Editing a nanobody against a Bradyrhizobium sigma factor

The target was a sigma-70 family RNA polymerase sigma factor from an unclassified Bradyrhizobium, possibly a single domain of it.

Target sequence: MSLNPNDDRKKFATVVAPYLADAHAFARWLTHNRADAEDVVQEACIRAFRALPRFSGPNARAWLLTIVRNTAFTLLRKKRPRLWSALTN

Starting nanobody, numbered sequentially along the chain: EVQLVESGGGLVQPGGSLRLSCTASGMVGDDDIMGWYRQAPGNQRELAATIYGSDDTFYADSVKGRFTISRDKNTVYLQMNSLKPEDTAVYYCHLWEFLDGYDIRFYWGQGTQVTVSS

Here is the predicted structure of the unmutated complex.
Amino acid sequence: MSLNPNDDRKKFATVVAPYLADAHAFARWLTHNRADAEDVVQEACIRAFRALPRFSGPNARAWLLTIVRNTAFTLLRKKRPRLWSALTN
Amino acid sequence: EVQLVESGGGLVQPGGSLRLSCTASGMVGDDDIMGWYRQAPGNQRELAATIYGSDDTFYADSVKGRFTISRDKNTVYLQMNSLKPEDTAVYYCHLWEFLDGYDIRFYWGQGTQVTVSS
């Protein structure tokens, strides 16, 4: 097997985990809701870990925040259609 | 489901020391990530220190050389020396729990107050 999640766990610790606070702040700014922001961050971290084998750098923070934004937009589109309309109009 | 219980916060004078501890209530993998974030009033939560496994550590520049993170199984410690008023914050333990495959979950503790004041 060419992929091994255990090999990527240390990479997660250096690429993703240091930017958790930034991810929370950005998710909070996008969702205007603490509970939604926590859901966004948890899902974004899952997505980031799954995408991590393909991440080659150099900007880990921007890469993570892009995933956070996309995750937040998915959540808002489904759960908060009025807020989603305001953000996109 | 994992719960995190912090202890060791308190009031100290500038130049003093405190040792925080945080124990995870469930099974925690040897390669899980534990650490400490802090939040001063009016600010966002920020990284203080993290440890991957037993010995891979990261520190914020603002605490490097003064704080030491260490881990013994399910318990993570933060030794805080040469404390400054700027270190006053609620300190939150966190855990990144690696699950099967590429699945991961994170947890926060409820926080412990550290106050550095004359």
């Amino acid at each position: 097997m060419s992929l091994n999640p255990n090999d990527d766990r240390k990479k997660f610790a250096t690429v993703v985990a240091p930017y958790l606070a930034d991810a929370h702040a950005f998710a909070r700014w996008l969702t205007h809701n603490r509970a939604d922001a926590e859901d966004v961050v948890q899902e974004a971290c899952i997505r980031a870990f799954r995408a991590l084998p393909r991440f080659s750098g150099p900007n880990a923070r921007a890469w993570l925040l892009t995933i956070v934004r996309n995750t937040a937009f998915t959540l808002l589109r489904k759960k908060r259609p009025r807020l989603w309309s305001a953000l996109t109009n | 489901e994992v719960q995190l219980v912090e202890s060791g916060g308190g009031l100290v004078q500038p130049g003093g020391s405190l040792r925080l501890s945080c124990t995870a209530s469930g099974m925690v993998g040897d390669d899980d990530i534990m650490g400490w974030y802090r939040q001063a009033p009016g600010n966002q939560r920020e990284l203080a220190a993290t440890i991957y496994g037993s010995d891979d550590t990261f520190y914020a520049d603002s605490v490097k050389g003064r704080f030491t993170i260490s881990r013994d199984k399910n318990t993570v410690y933060l030794q805080m020396n040469s404390l400054k008023p700027e270190d006053t914050a609620v300190y939150y333990c966190h855990l990144w729990e690696f699950l099967d495959g590429y699945d991961i979950r994170f947890y926060w503790g409820q926080g412990t107050q550290v106050t550095v004041s004359s």

Every structure and binding outcome described here was computed, and none was measured.

Trial 1 made the edit F106H in the binder's CDR3 loop, which was predicted to be strongly beneficial. Phenylalanine had only grazed target Q42, whereas histidine lightly touched target L20, E38, V41 and Q42. Elsewhere, binder H94 settled against target L20, and binder Y102 gained a backbone hydrogen bond with target R50. Since the histidine's own contacts were faint, the gain may have come from better seating of the whole loop. This variant became the working design.

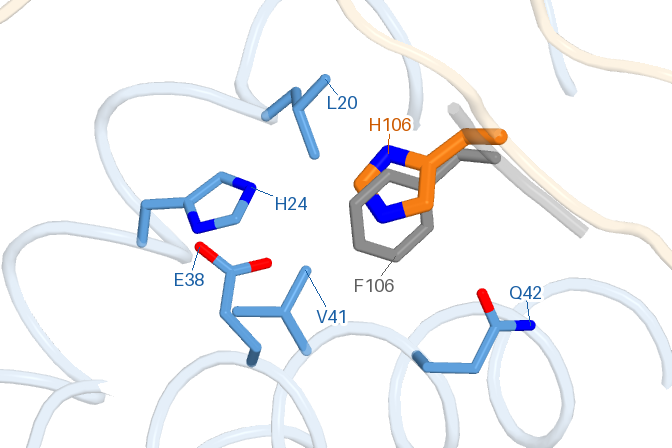
F106H near target L20, H24, E38, V41 and Q42, with the old side chain gray, the new one orange and target residues blue. Dashes in these pictures mark polar contacts in a single prediction; the text follows the consensus of the predictions, so the two can differ.

In trial 2, G101D in CDR3 was predicted to be strongly deleterious. Glycine had brushed target P5, R9 and F49. Aspartate pressed against P5, but binder Y102 lost its own contact with that proline, binder L99 lost its backbone hydrogen bond to target R9, and binder Y52 left target A13. New contacts by binder I104 and H106 did not compensate. Glycine takes little space and allows unusual backbone angles, so a side chain here may have distorted the loop. G101 stayed.

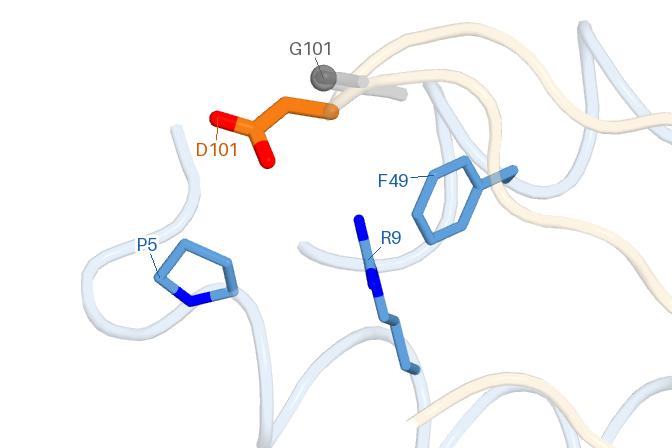
G101D beside target P5, R9 and F49.

Trial 3 tested W96M, also in CDR3, and the prediction was strongly deleterious. Tryptophan had rested on target F12, L20 and C45, while methionine reached only F12 and L20. Binder I104 picked up C45 and H106 made closer contacts, but binder I33 lost target F12, and Y102 lost both its contact with target P5 and its bond to R50. In this setting, removing the broad ring apparently unsettled other parts of the interface. The edit was dropped.

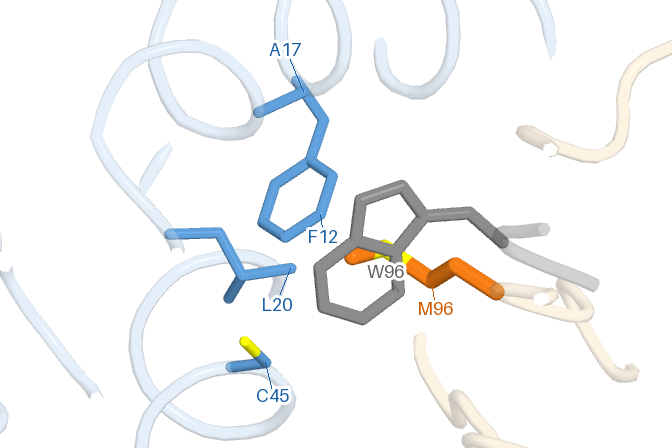
W96M among target F12, A17, L20 and C45.

Trial 4 combined D56E in CDR2 with H94Y and F98D in CDR3, a set predicted to be highly deleterious. Binder D56 had formed a salt bridge with target K10, H94 had touched target L20, and F98 had nestled against target R9, F12 and F49. The variant could not be placed reliably on the target, so its contacts were unknown. Putting a charge between aromatic rings was a plausible cost, though the three effects could not be separated. None was kept.

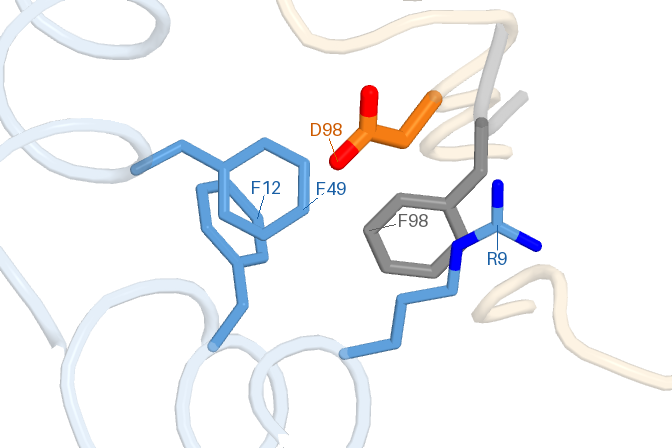
F98D, overlaid on the earlier design's pose, with target R9, F12 and F49.

The edit in trial 5, Y52N in CDR2, was predicted to be strongly deleterious on its own. Tyrosine had lain along target R9, K10 and A13, and with asparagine the model found no dependable binding arrangement. An aromatic ring can cover the greasy stems of arginine and lysine, a job that a short amide probably could not do. Y52 remained.

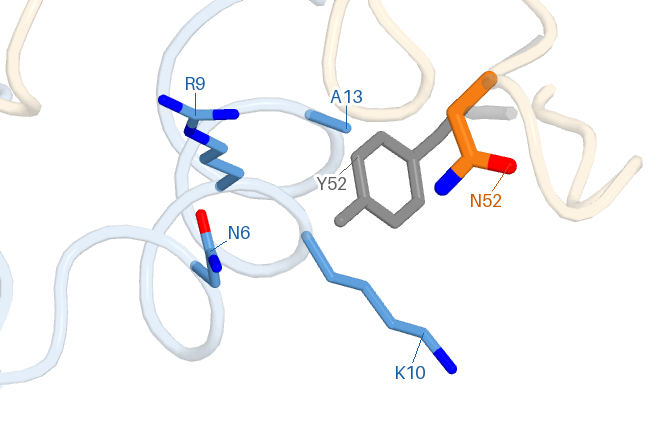
Y52N, overlaid on the earlier design's pose, with target N6, R9, K10 and A13.

Trial 6 introduced F58Y in CDR2 with F98M and Y102N in CDR3, and together they were predicted to be very deleterious. Binder F58 had leaned on target P18, and F98 on target R9, F12 and F49. Binder Y102 had spanned target P5, D8, F49, R50 and P53, hydrogen bonding to D8 and, through the backbone, to R50. The variant's position was uncertain. Losing two well-connected rings at once could explain this, but no single edit could be blamed, and all were discarded.

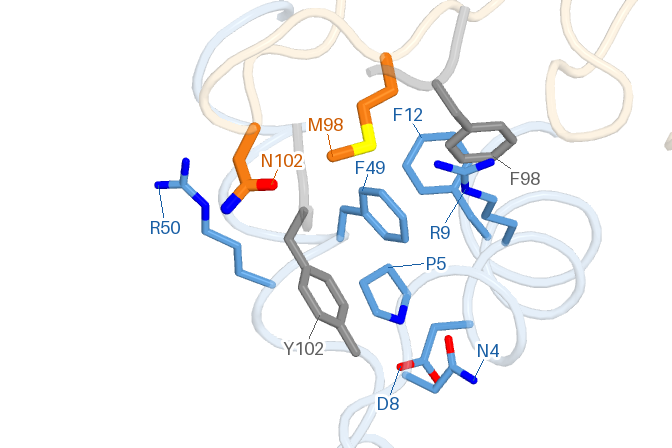
Y102N and F98M, overlaid on the earlier design's pose, with target N4, P5, D8, R9, F12, F49 and R50.

For trial 7, the lone edit F98Q was predicted to be strongly deleterious. No trustworthy complex emerged once glutamine replaced the ring that had met target R9, F12 and F49. Phenylalanine offers a flat, nonpolar face to such neighbors, whereas a buried amide needs hydrogen bond partners. This suggested that the F98 edits alone might have sufficed to spoil trials 4 and 6. The working design kept F98.

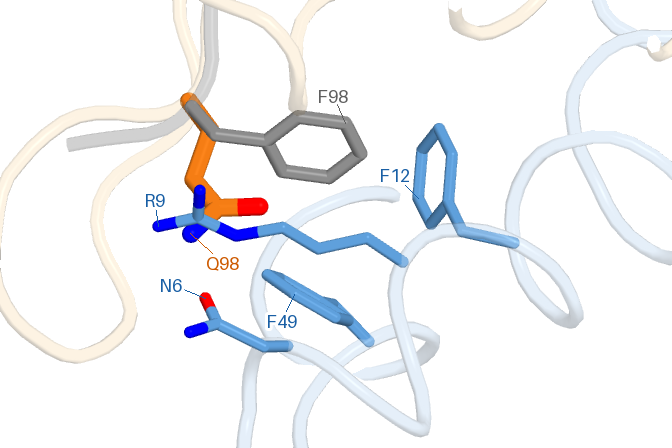
F98Q, overlaid on the earlier design's pose, with target N6, R9, F12 and F49.

Trial 8 tried G101A, with a strongly deleterious predicted effect. Glycine's contacts with target P5, R9 and F49 had been slight, yet adding just a methyl group left the binder without a convincing placement. Because alanine is uncharged, charge was unlikely to be the whole problem in trial 2. Tight space or a need for glycine's backbone freedom would fit both results, and glycine was retained.

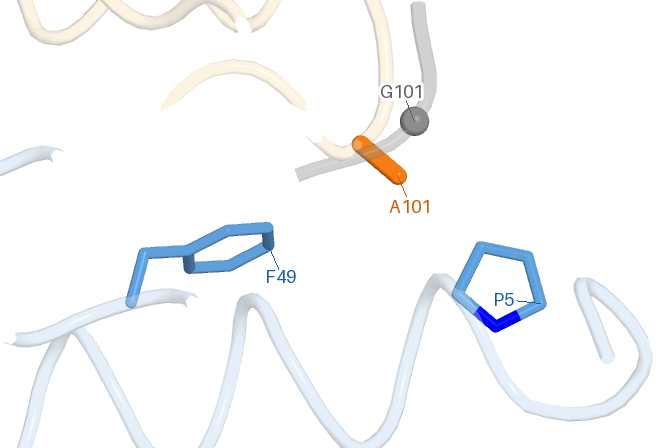
G101A beside target P5 and F49.

In trial 9, T50A in CDR2 joined H94Y and D103Y in CDR3, and the trio was predicted to be highly deleterious. Binder T50 had made no consistent target contact, H94 had met target L20, and D103 had skimmed target I46 and F49. The variant's pose was unresolved, and these modest contacts did not explain so large a loss. H94Y had also appeared in trial 4, but was never tested alone. The set was rejected.

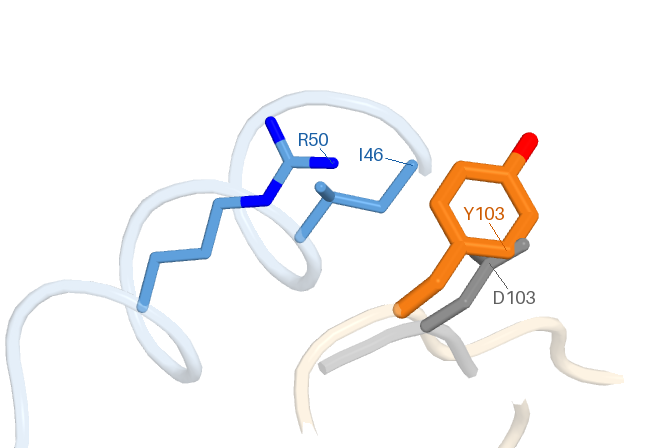
D103Y near target I46 and R50.

Trial 10 made the CDR3 edit I104H, predicted to be strongly deleterious. Isoleucine had sat against target F12 and I46, with a backbone hydrogen bond to target Q42. The histidine variant gave no reliable complex. A polar ring was probably a poor match for this hydrophobic patch, and it was not adopted.

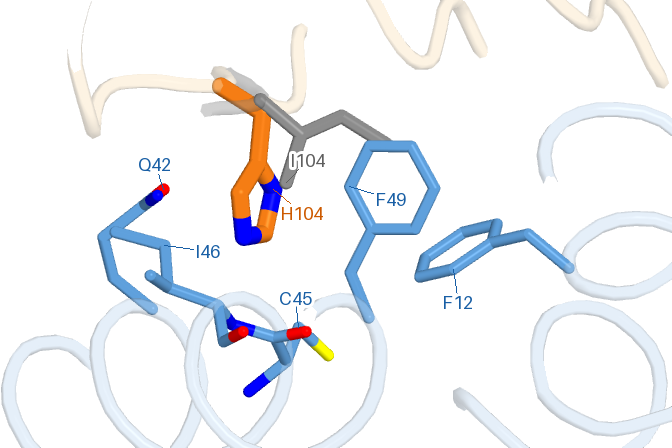
I104H, overlaid on the earlier design's pose, with target F12, Q42, C45, I46 and F49.

At the same position, trial 11 tested I104L, which was predicted to be beneficial. Leucine preserved the contacts with target F12 and I46 and the backbone bond to Q42, and it also reached target F49. The two side chains are equally large and nonpolar, but leucine branches farther from the backbone, which seemed to fit the patch better. L104 entered the working design.

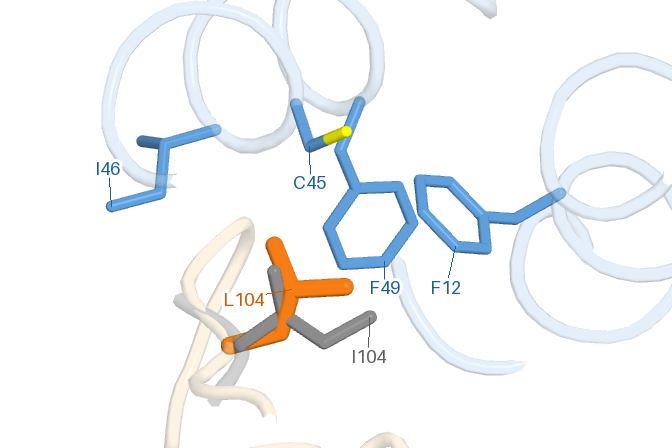
I104L among target F12, C45, I46 and F49.

Trial 12 brought together Y52D, G101D and H106Q, and the predicted result was severely deleterious. Binder Y52 had covered target R9, K10 and A13, while G101 had made glancing contact with target P5, R9 and F49, and H106 with target L20, V41 and Q42. The variant could not be positioned with confidence. G101D had already been costly alone, so little could be learned about glutamine at 106. The working design was unchanged.

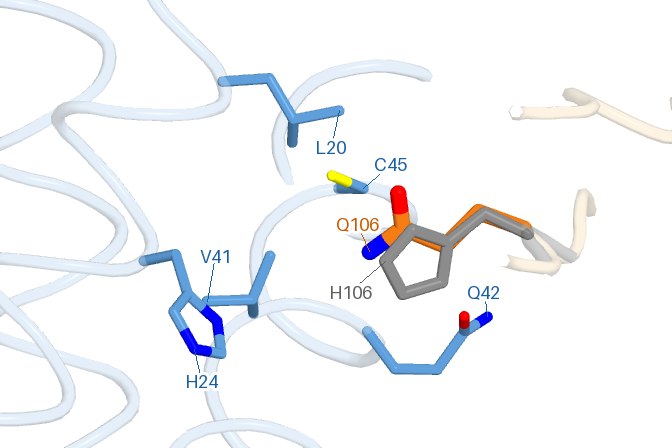
H106Q near target L20, H24, V41, Q42 and C45.

F58I, the CDR2 edit of trial 13, was predicted to be beneficial. Both phenylalanine and isoleucine rested on P18, in a loop of the target, so the contacts did not explain the gain. A compact aliphatic side chain may simply have fitted more comfortably beside the proline ring. The edit was carried forward.

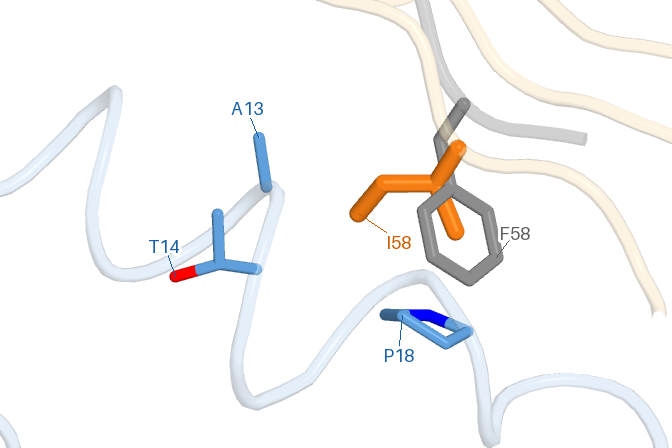
F58I beside target A13, T14 and P18.

Trial 14 isolated Y52D, and it was predicted to be strongly deleterious. An acid might look attractive beside target R9 and K10, but exchanging the tyrosine that had covered them and A13 left no credible pose. As with asparagine, the lost ring surface probably mattered, and opposite charge did not make up for it. Tyrosine stayed.

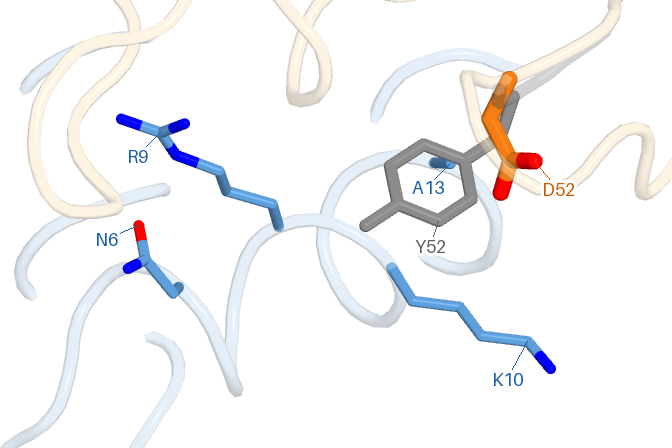
Y52D, overlaid on the earlier design's pose, with target N6, R9, K10 and A13.

Trial 15 grouped Y52F, F98N and L99I, a combination predicted to be very deleterious. Binder Y52 and F98 had both contacted target R9, among other residues, and L99 had bonded to it through the backbone. No dependable arrangement was found for the variant. F98N resembled the damaging F98Q and might have accounted for the result, leaving open whether Y52 needed its hydroxyl. All three edits were set aside.

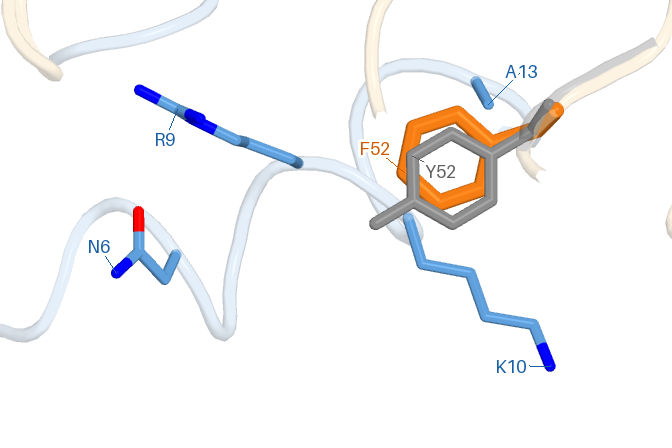
Y52F, overlaid on the earlier design's pose, with target N6, R9, K10 and A13.

In trial 16, the CDR3 edits W96T, D100S and H106L were jointly predicted to be beneficial. Threonine kept only target F12 from the tryptophan's contacts with F12, L20 and C45, and neither residue at 100 held steady contact with the target. Leucine at 106 retained the backbone bond that histidine had by then formed with target Q42, and added close contact with V41 and C45. Binder L104 also reached C45, and in the framework, binder R45 met target A21 while binder W108 left target L20.

Shrinking residue 96 had been costly in trial 3, but here the new leucine may have filled hydrophobic space that the tryptophan vacated. No variant isolated these edits, so the credit belonged to the set, and all three joined the working design.

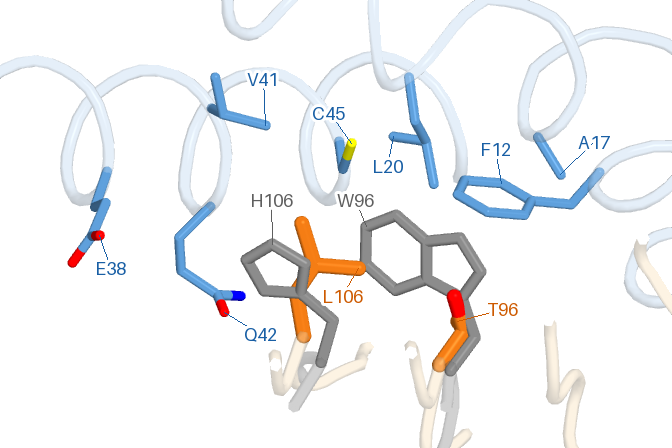
H106L and W96T with target F12, A17, L20, E38, V41, Q42 and C45.

Trial 17 tested Y102H, which was predicted to be roughly neutral. Histidine kept the hydrogen bond to target D8, the backbone bond to R50 and the contacts with F49 and R50, while giving up target P5 and P53. A smaller ring able to hydrogen bond apparently did the essential work, suggesting that the proline contacts were secondary. With no clear gain, Y102 was kept.

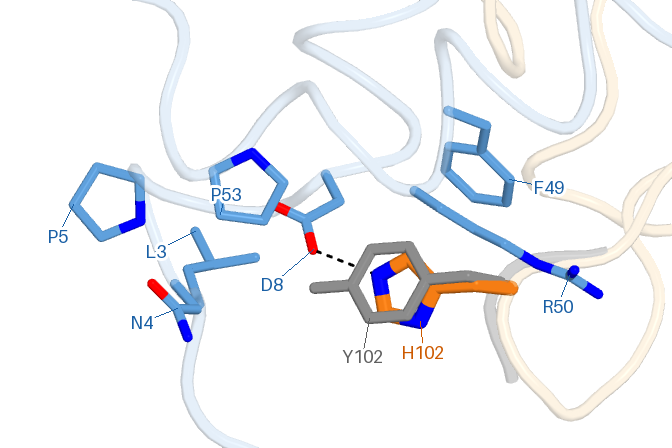
Y102H with target L3, N4, P5, D8, F49, R50 and P53.

Trial 18 combined Y52N, T96D and D103Y, and the prediction was strongly deleterious. Binder Y52 had lain on target R9, K10 and A13, T96 had touched target F12, and D103 had grazed target I46 and F49. The variant had no well-defined placement. Y52N had done comparable harm alone, so the other two edits could not be judged. None was adopted.

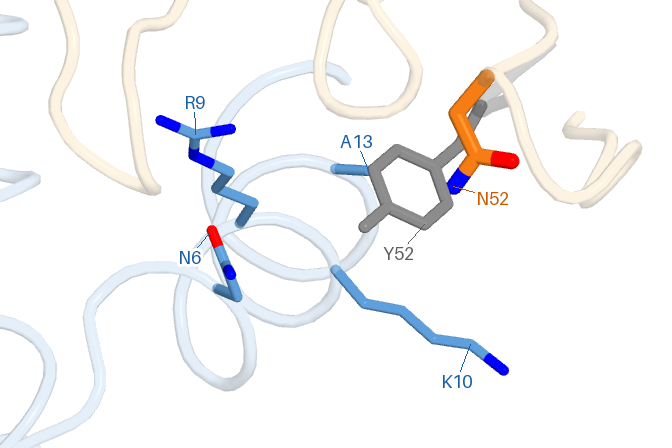
Y52N, overlaid on the earlier design's pose, with target N6, R9, K10 and A13.

The CDR3 edits of trial 19, G101N, Y102D and L104H, were predicted to be highly deleterious. Asparagine pressed on target P5, and binder L99 lost its backbone bond to target R9, echoing G101D. Aspartate at 102 only brushed target I46, F49 and R50, losing the tyrosine's hydrogen bonds, and may have been repelled by target D8. Histidine at 104 kept leucine's contacts and added a hydrogen bond to the backbone of target C45. It could evidently fit, though burying a polar ring may still have been costly. The effects were inseparable, and the set was dropped.

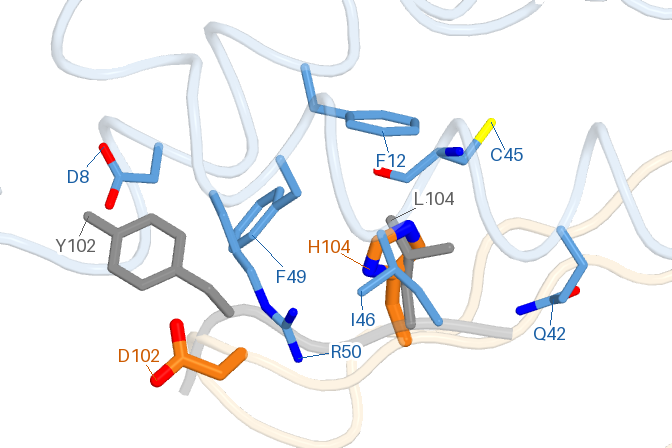
L104H and Y102D with target D8, F12, Q42, C45, I46, F49 and R50.

The best design overall came from trial 16. It differed from the start by F58I, W96T, D100S, I104L and F106L, was predicted to be a large improvement, and had a confidently modelled interface.

Final sequence: EVQLVESGGGLVQPGGSLRLSCTASGMVGDDDIMGWYRQAPGNQRELAATIYGSDDTIYADSVKGRFTISRDKNTVYLQMNSLKPEDTAVYYCHLTEFLSGYDLRLYWGQGTQVTVSS

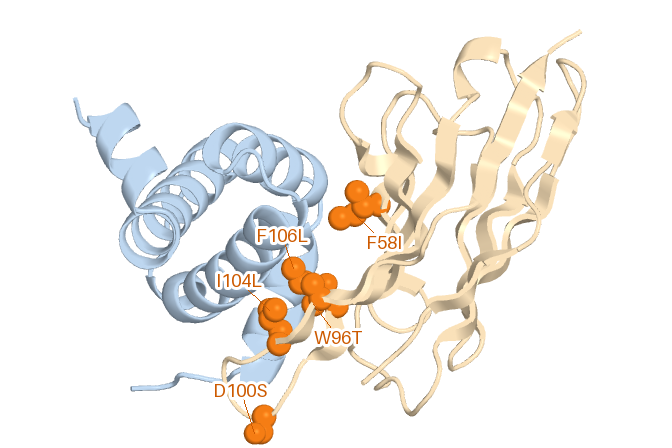
The final complex, with the target pale blue, the binder pale orange and side chains that differ from the start as orange spheres.

Against this target, the predictions favored nonpolar cover for the helical surface formed by its F12, V41, C45, I46 and F49. That meant phenylalanine at binder position 98, leucine at 104, and leucine at 106 together with threonine at 96 and serine at 100. Target R9, K10 and A13 were best served by the tyrosine at binder 52, alongside the D56 salt bridge to K10 and the L99 backbone bond to R9. Binder 102 suited a hydrogen-bonding ring, tyrosine or histidine, facing target D8, F49 and R50. At 58, isoleucine was preferred to phenylalanine and ended up against target T14. Binder I33 and framework Y37 and L47 also contacted the target, but were never varied.

The predictions disfavored replacing glycine at binder 101, putting short polar residues at 52 or polar ones at 98, placing histidine at 104, and exchanging W96 for methionine without other changes.